Client: My target is the CRISPR system Cms protein Csm2 from Bryobacterales: MSAPISQGRTGAQGPPNAGPGKSPLPEVKYHDNNGKLRPELLDEEAMQVGKALADAGLESAQLRRFYGDVLSLRRRFEIRSAGMEPDKQESVFADILPEFRMLRAKAFYANKRSEKILPAVMKDFIQRHVNAVKNAKDFLAFCRHFEAVVAYHYAFAKK

The starting design is a 94-residue minibinder: SLRAERLEVIDRFFEKLLREDPRGELREVGRLYRRFRRTDDPEAVLREIAAEVERLRDAAAARGDPAFEDLVFGLRLFLLVLRRFNVVFNGGTD

In silico complex, binder last:
């Protein structure tokens, strides 16, 4: 069941991002139709996400915990896949994929414990990307996006 | 303009880092950042900024001060955003 698009705002506002249920998060897409990394992912979309997370009250320490987990997985992938052909690199990624997908549960339970500490928008961010990443190429694109998100979140967050 | 708006975000980022820098460790980065904004050779200035960030990273590791290590972490994120700006608005390379 999809939620209706919300309307009724007055005055000037930033670009509308009227995804289902009025999410401030952009739709997840890592590559264009030619398989190239979308530049928006590393700039305006990352800024939009970073601002949305900061506006929801997510503090830098909480975001860094999730980012630290992603960095650990990226580092493991890079070390184990070094010097391998691309198809062998996919086998390495398949080994880390279960641990990557566990971030979804981690975000879910952190949000259940405290909406104030881990807002729903952060849970949704993790869920969407864990669901969207299918292979090593997607995973590396997500890593670049998340790093930019962390940077922009720092720029906008009060704490 | 998009360029000006992005520079405002980058300025806010650096101002926030400066508030966490009571000892003035970021003074040279600040000088280089101001030069970056006005230079005809932003790639060269970015290399100088990157070198200074590495020096600060080494200094933070040697000192073992968690607050300084956090400051340097934030500074590395600042450099990431600055490099992205350079690619998008100055025609630089990743």
């Amino acid at each position: 069941m999809s939620a209706p698009i919300s309307q009724g705002r007055t005055g000037a506002q930033g670009p509308p991002n009227a995804g289902p249920g009025k999410s401030p998060l952009p739709e997840v897409k890592y590559h264009d139709n030619n398989g190239k990394l979308r530049p928006e992912l590393l700039d305006e979309e990352a800024m939009q996400v970073g601002k949305a997370l900061a506006d929801a009250g997510l503090e830098s320490a909480q975001l860094r915990r999730f980012y630290g987990d992603v960095l650990s997985l990226r580092r493991r992938f890079e070390i184990r896949s070094a010097g391998m052909e691309p198809d062998k690199q996919e086998s390495v990624f398949a080994d880390i994929l279960p641990e990557f997908r566990m971030l979804r549960a981690k975000a879910f339970y952190a949000n259940k414990r405290s909406e104030k500490i881990l807002p729903a928008v952060m849970k949704d961010f993790i869920q969407r990307h864990v669901n969207a990443v299918k292979n090593a190429k997607d995973f590396l694109a997500f890593c670049r996006h998340f790093e930019a998100v962390v940077a922009y979140h720092y720029a906008f967050a009060k704490k | 303009s998009l360029r000006a708006e992005r520079l405002e975000v980058i300025d806010r980022f650096f101002e926030k880092l400066l508030r966490e820098d009571p000892r003035g460790e970021l003074r040279e980065v600040g000088r280089l950042y101001r030069r970056f904004r006005r230079t005809d050779d932003p790639e060269a200035v970015l290399r100088e900024i990157a070198a200074e960030v590495e020096r600060l990273r080494d200094a933070a590791a040697a000192r073992g001060d968690p607050a300084f290590e956090d400051l340097v972490f934030g500074l590395r994120l600042f450099l990431l955003v600055l490099r992205r700006f350079n690619v998008v608005f100055n025609g630089g390379t990743d």

How does it sit?

Consultant: Every structure and binding outcome here is a computed prediction, not a measurement. The binder uses helices 1 and 4. On helix 1, Arg6 forms a salt bridge with target Asp43, while Val9, Arg12, Phe13 and Leu17 cover the target stretch from Ala151 to Phe156. Binder Lys16 hydrogen-bonds to the backbone of target Tyr154 and Ala157.

On helix 4, Asp70 pairs with target Arg64, and Phe73 rests against target Arg64 and Tyr67. Binder Leu77, Leu80 and Val81 line the target helix from Glu147 to Tyr152. Binder Arg84 meets target Leu42 near the like charge of target Arg144, which pairs with binder Asp94.

Client: Gain, loss or no change from the binder replacements p.Pro22Arg + p.Leu80Ala?

Consultant: A predicted loss, so the start remains the baseline. Binder Leu80 lies against target Glu147 and Ala148, whereas alanine only grazes Glu147. Loop position 22 has no lasting target contact either way. Lost packing is a plausible cause, though removing the proline could also affect the fold.

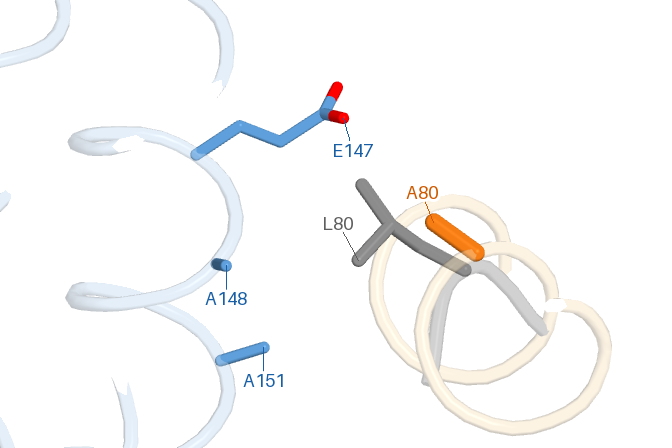
Binder p.Leu80Ala, with the old side chain gray, the new one orange, and target Glu147, Ala148 and Ala151 blue. The close-ups each come from a single predicted structure, whose polar contacts are dashed; the text counts only contacts that most of the models share.

Client: Is p.Lys16Asn worth pursuing for binding?

Consultant: No, it is predicted to bind worse. Asparagine keeps the packing and backbone hydrogen bond with target Tyr154, but bonds to the backbone of Ala155 instead of Ala157. A long, positive side chain may better suit the end of this target helix, where backbone carbonyls tend to be exposed.

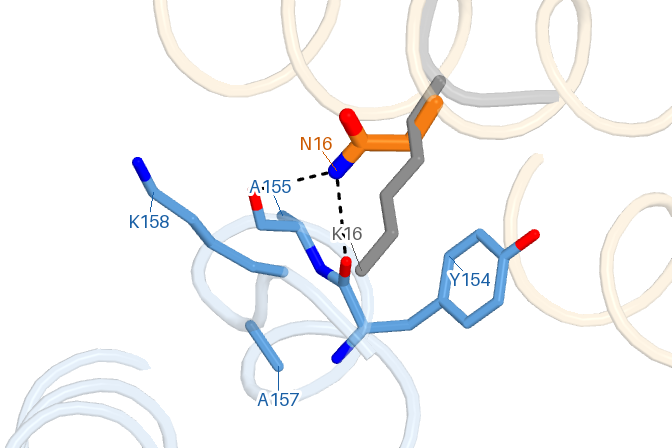
Binder p.Lys16Asn beside target Tyr154, Ala155 and Ala157.

Client: How should p.Val9Ile rank against the baseline?

Consultant: About level in predicted binding, so valine stays. Isoleucine still meets target Tyr152 and Phe156 but loses Met47. The extra carbon seems to be tolerated on this hydrophobic patch without adding anything useful.

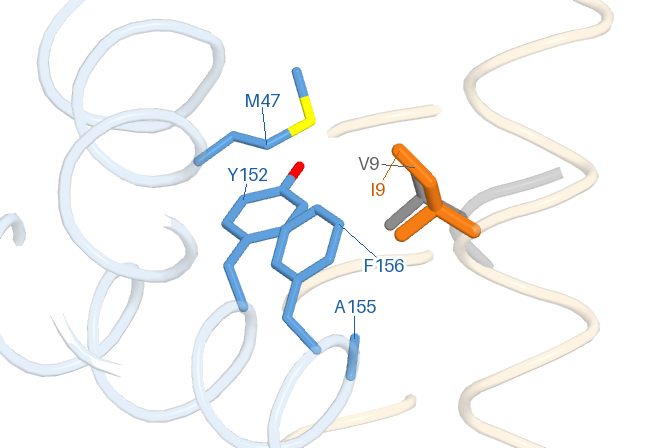
Binder p.Val9Ile among target Met47, Tyr152 and Phe156.

Client: Does p.Lys16Arg + p.Glu69Asp enhance binding?

Consultant: Yes, it enhances predicted binding, and both replacements enter the baseline. Binder Arg16 keeps lysine's contacts with target Tyr154 and Ala157, adds a hydrogen bond to Ser60 and lies against Lys159. Its broad guanidinium group can serve several acceptors at once. Binder position 69 makes no stable target contact before or after, so arginine is the likelier contributor, but this round doesn't isolate it.

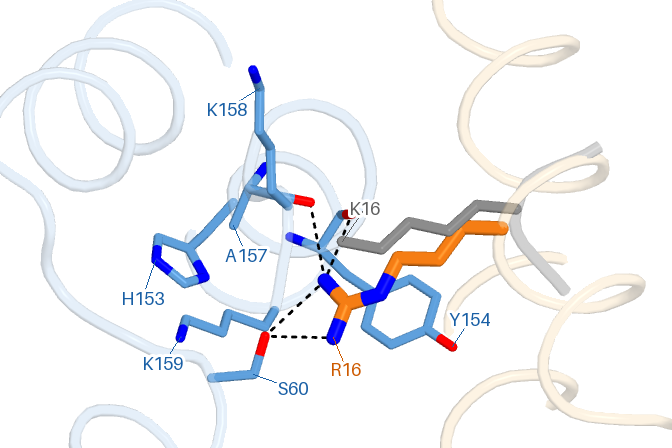
Binder p.Lys16Arg with target Ser60, Tyr154, Ala157 and Lys159.

Client: Does p.Arg12Ile + p.Asp70Val weaken the interaction?

Consultant: Yes, it greatly weakens the modelled interaction. Valine cannot form aspartate's salt bridge with target Arg64 and hardly reaches it. Binder position 12 goes from brushing target Ala155 and Phe156 to brushing only Ala155, and binder Arg16 loses target Ser60 and Lys159. The missing charge pair is a reasonable suspect, although either replacement could contribute.

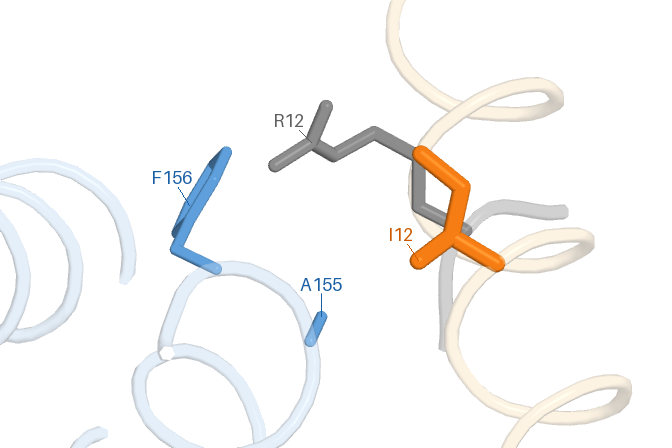
Binder p.Arg12Ile near target Ala155 and Phe156.

Client: Any binding penalty from p.Asp70Met?

Consultant: Yes, a large predicted penalty. Methionine lies against target Arg64 but offers it no opposite charge, and binder Val9 loses target Met47. With only this replacement made, the result suggests that nonpolar contact is a poor substitute for the salt bridge in this baseline.

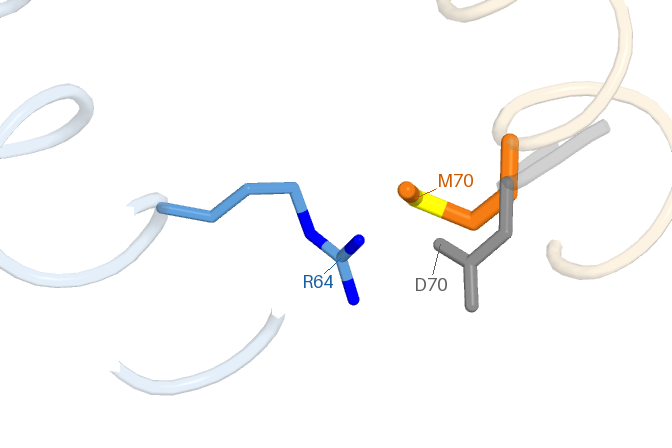
Binder p.Asp70Met next to target Arg64.

Client: Gain, loss or no change from p.Phe73Met?

Consultant: A computed loss. The phenylalanine ring rests on target Arg64 and Tyr67, while methionine only skims Arg64. Binder Leu77 also loses target Val150. A flexible chain may hold this patch less steadily than the ring does.

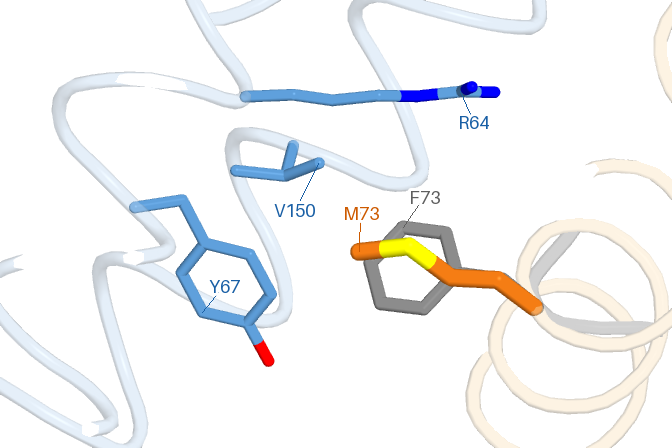
Binder p.Phe73Met with target Arg64, Tyr67 and Val150.

Client: Is p.Phe13Asn + p.Arg84Lys worth pursuing?

Consultant: No, it is expected to bind far worse. Binder Phe13 covers target Ala151, Tyr154 and Ala155, and the smaller, polar asparagine keeps only Ala155. Binder Lys84 still meets target Leu42 and no longer sits close to the positive Arg144. That looks harmless, so I suspect the lost hydrophobic cover, though the two effects aren't separated.

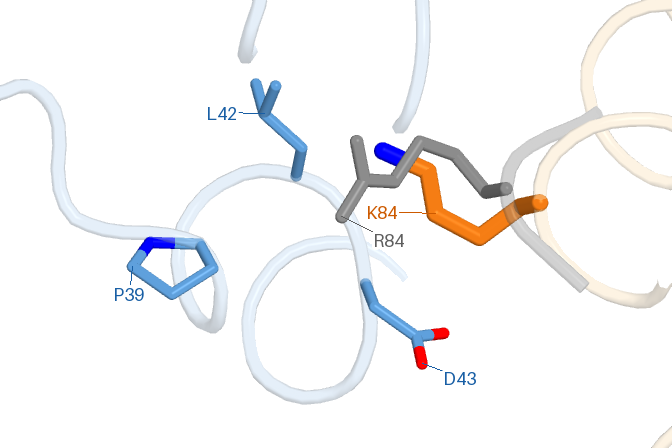
Binder p.Arg84Lys near target Pro39, Leu42 and Asp43.

Client: Where does p.Leu77Phe + p.Val88Ile rank against the baseline?

Consultant: Far below it in predicted binding. Binder Phe77 keeps target Val150 and Ala151 and adds Tyr67 and Glu147, while binder Ile88 firms up a faint contact with target Asp43. However, binder Asp70 loses its salt bridge to target Arg64. The added bulk may shift helix 4, so touching more of the target need not mean fitting it better.

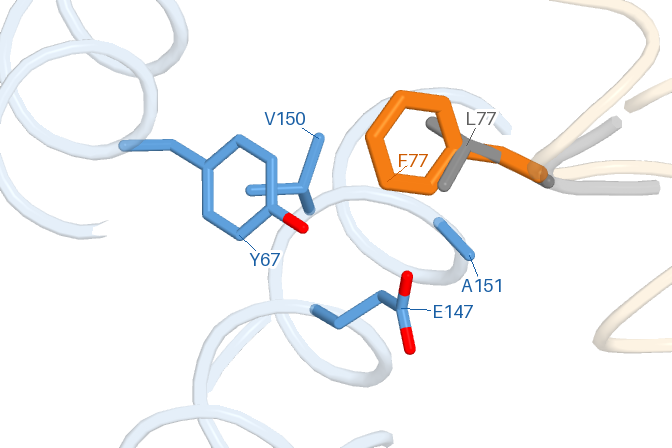
Binder p.Leu77Phe among target Tyr67, Glu147, Val150 and Ala151.

Client: Does p.Arg16Tyr + p.Phe73Met enhance binding?

Consultant: No, it sharply reduces predicted binding. Tyrosine keeps the hydrogen bond to target Ser60 and the packing against Tyr154 and Lys159, but loses the backbone bonds to Tyr154 and Ala157. The baseline's hydrogen bond from binder Glu20 to target Tyr154 also goes. Binder Met73 retains target Arg64 and Tyr67 this time, but it is unfavorable alone, so both replacements may share the cost.

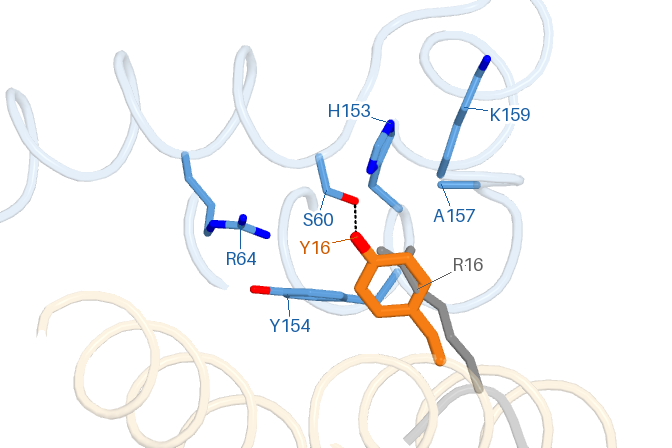
Binder p.Arg16Tyr with target Ser60, Tyr154, Ala157 and Lys159.

Client: Does p.Leu77Ile weaken the interaction?

Consultant: Yes, it is predicted to weaken it severely. Leucine sits against target Val150 and Ala151, but the isoleucine variant cannot be placed reliably on the target, so there are no new contacts to interpret. Branching closer to the backbone might fit poorly here, though that is conjecture.

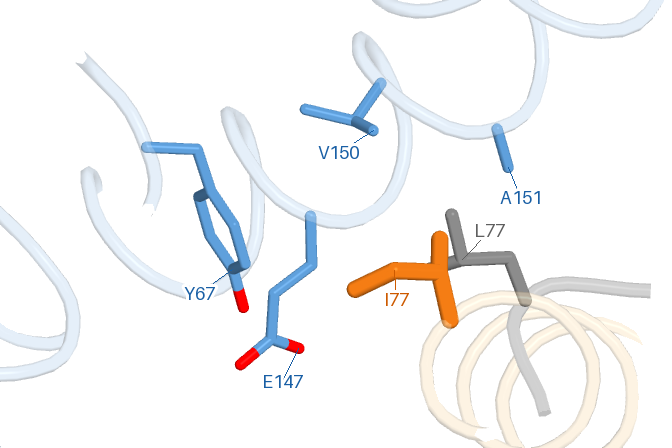
Binder p.Leu77Ile with target Tyr67, Glu147, Val150 and Ala151.

Client: Any binding penalty from p.Arg12Ala + p.Glu20Ile?

Consultant: Yes, a predicted penalty. Binder position 12 gives up only a glancing touch on target Phe156, keeping one on Ala155. Isoleucine cannot reproduce binder Glu20's hydrogen bond to target Tyr154 and scarcely meets that residue. The lost bond seems the stronger explanation, although neither replacement appears alone.

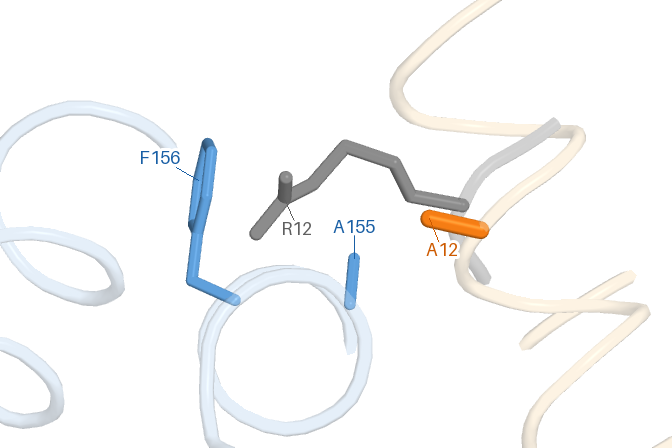
Binder p.Arg12Ala near target Ala155 and Phe156.

Client: Gain, loss or no change from p.Arg16Gln + p.Phe73Tyr?

Consultant: A modelled loss. Glutamine preserves the backbone bonds to target Tyr154 and Ala157 but drops Ser60 and Lys159. Binder Tyr73 keeps target Arg64 without Tyr67. Elsewhere, binder Glu20 loses its bond to target Tyr154, while binder Arg84 picks up target Asp43. With both helices changed, I can't assign the cost to one replacement.

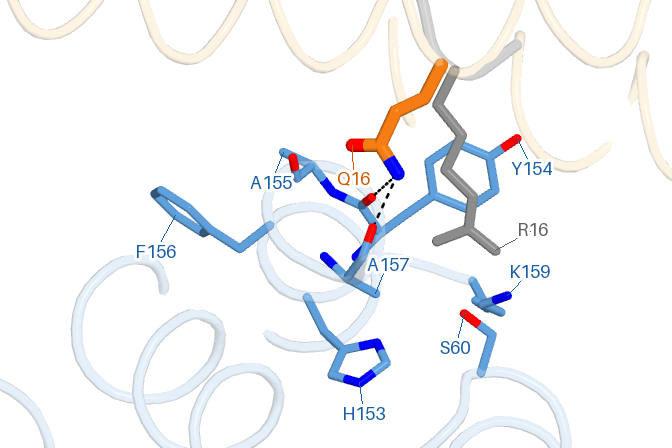
Binder p.Arg16Gln beside target Ser60, Tyr154, Ala157 and Lys159.

Client: Is p.Gly74Phe worth pursuing for binding?

Consultant: Yes, it is predicted to bind better, and it joins Arg16 and Asp69 in the baseline. Glycine makes no sustained target contact, whereas phenylalanine reaches target Tyr154. Binder Glu20, Leu77 and Arg84 gain packing against target Tyr154, Glu147 and Asp43 respectively, though binder Leu80 loses target Ala148. The ring probably fills unused space, and replacing glycine may also steady helix 4.

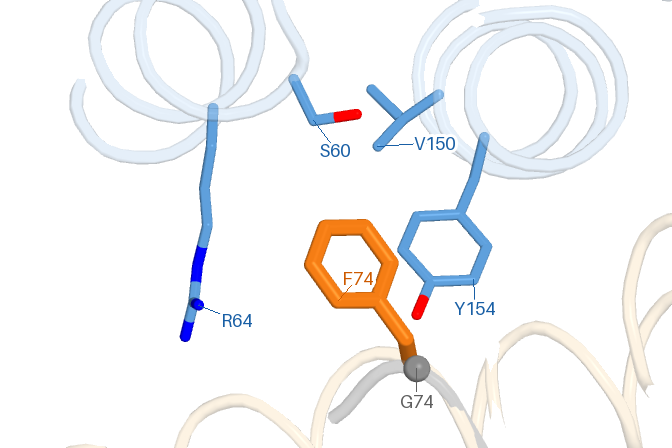
Binder p.Gly74Phe among target Ser60, Arg64, Val150 and Tyr154.

Client: How should p.Phe73Leu rank against that baseline?

Consultant: Roughly level in computed binding, so phenylalanine stays. Leucine holds target Arg64 but not Tyr67. Binder Arg12 trades packing against target Ala155 for a hydrogen bond to its backbone, and binder Arg84 loses target Asp43. An aromatic ring at 73 thus seems dispensable, at least with Phe74 next door.

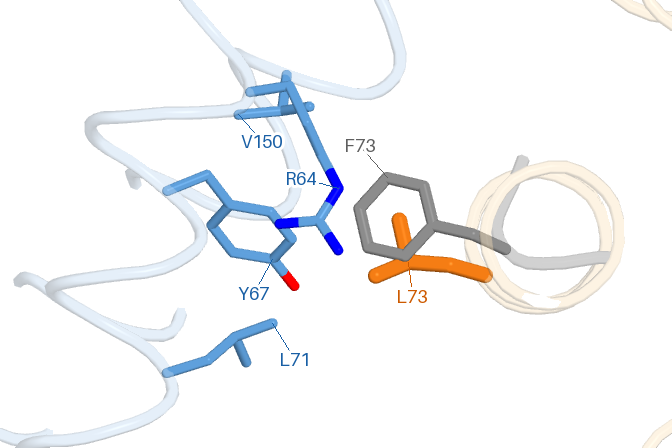
Binder p.Phe73Leu with target Arg64, Tyr67, Leu71 and Val150.

Client: Does p.Arg6His + p.Arg16Val enhance binding?

Consultant: No, predicted binding falls steeply. Histidine keeps target Met47 but loses the salt bridge to target Asp43, which pairs with binder Arg84 instead. Valine retains only packing against target Tyr154, with none of arginine's hydrogen bonds, and binder Glu20 also lets go of Tyr154. Losing polar anchors at both ends of helix 1 probably outweighs the new bridge.

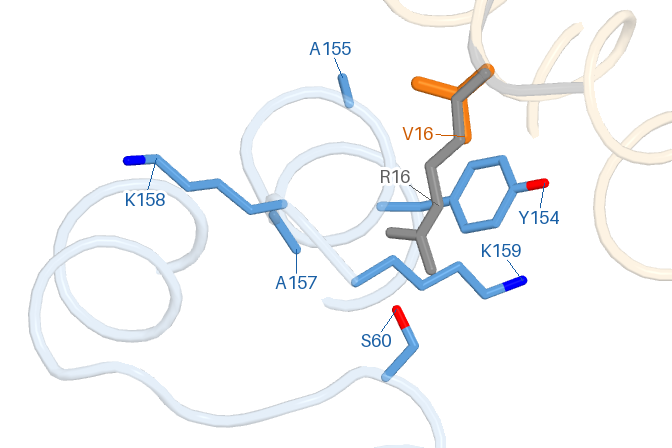
Binder p.Arg16Val near target Ser60, Tyr154, Ala157 and Lys159.

Client: Does p.Phe74Leu weaken the interaction?

Consultant: No, the modelled interaction is essentially unaffected, and the baseline keeps phenylalanine. Leucine also reaches target Tyr154. Binder Leu17 loses its contact with that tyrosine, while binder Leu80 regains target Ala148. This suggests that hydrophobic bulk at 74 matters more than aromaticity.

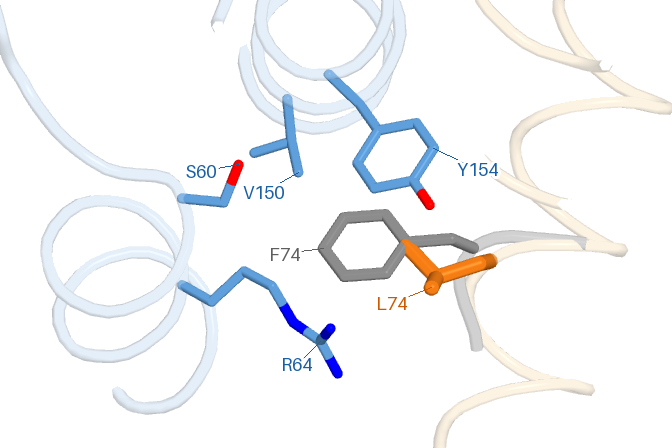
Binder p.Phe74Leu among target Ser60, Arg64, Val150 and Tyr154.

Client: Any binding penalty from p.Asp70Ile + p.Arg84Gln?

Consultant: None predicted, and no bonus either, so neither is kept. Isoleucine swaps the salt bridge with target Arg64 for packing. Glutamine replaces arginine's packing against target Leu42 and Asp43 with hydrogen bonds to Tyr152 and the Leu42 backbone, and removes the like charge near target Arg144. Binder Arg12 exchanges its packing against target Ala155 and Phe156 for a bond to the Ala155 backbone. Glutamine may offset a cost at 70, or the baseline with Phe74 may depend less on that bridge.

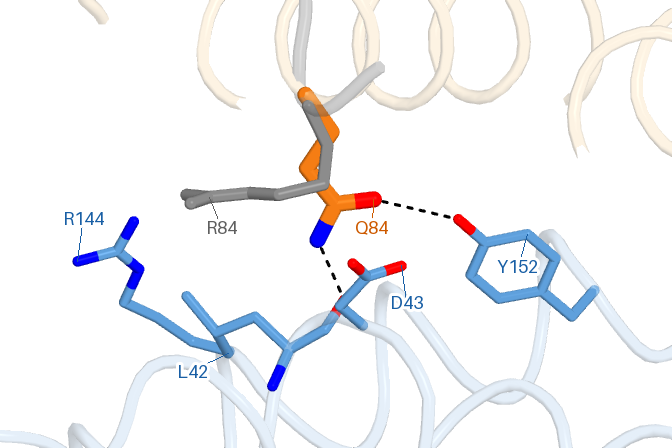
Binder p.Arg84Gln with target Leu42, Asp43, Arg144 and Tyr152.

Client: Which design comes out best overall?

Consultant: The one carrying p.Lys16Arg + p.Glu69Asp + p.Gly74Phe. It is predicted to bind far better than the start, with a confidently modelled interface. Its sequence is: SLRAERLEVIDRFFERLLREDPRGELREVGRLYRRFRRTDDPEAVLREIAAEVERLRDAAAARGDPAFDDLVFFLRLFLLVLRRFNVVFNGGTD

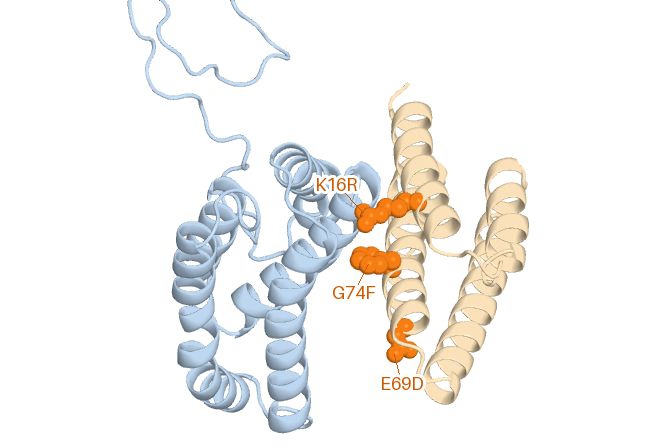
The whole final complex, with the target pale blue, the binder pale orange, and binder Arg16, Asp69 and Phe74 as orange spheres.

Client: What does this target want from a binder?

Consultant: The predictions favor surrounding target Tyr154 with hydrophobic side chains and hydrogen-bond partners. Binder Phe13, Leu17 and either phenylalanine or leucine at 74 supply the cover, and Glu20 adds a hydrogen bond. At binder position 16 they favor a long, positive donor that reaches the backbone of target Tyr154 and Ala157, with arginine also reaching Ser60. Every variant with a neutral residue there fares worse, although only asparagine appears alone.

On helix 4, they favor leucine at 77 against target Val150 and Ala151, probably leucine at 80, and phenylalanine or leucine at 73. Aspartate at 70 is the safest partner for target Arg64, with isoleucine breaking even in a design that also has Gln84 and Phe74. On helix 1, position 9 accepts valine or isoleucine, and Arg6 is sensibly kept opposite target Asp43.

The predictions argue against reshaping binder Leu77, putting methionine at 73 or removing the charge at 70 on its own. Less directly, because the evidence comes from paired replacements, they also discourage small or polar residues at 13, trimming 80 to alanine and making 20 nonpolar.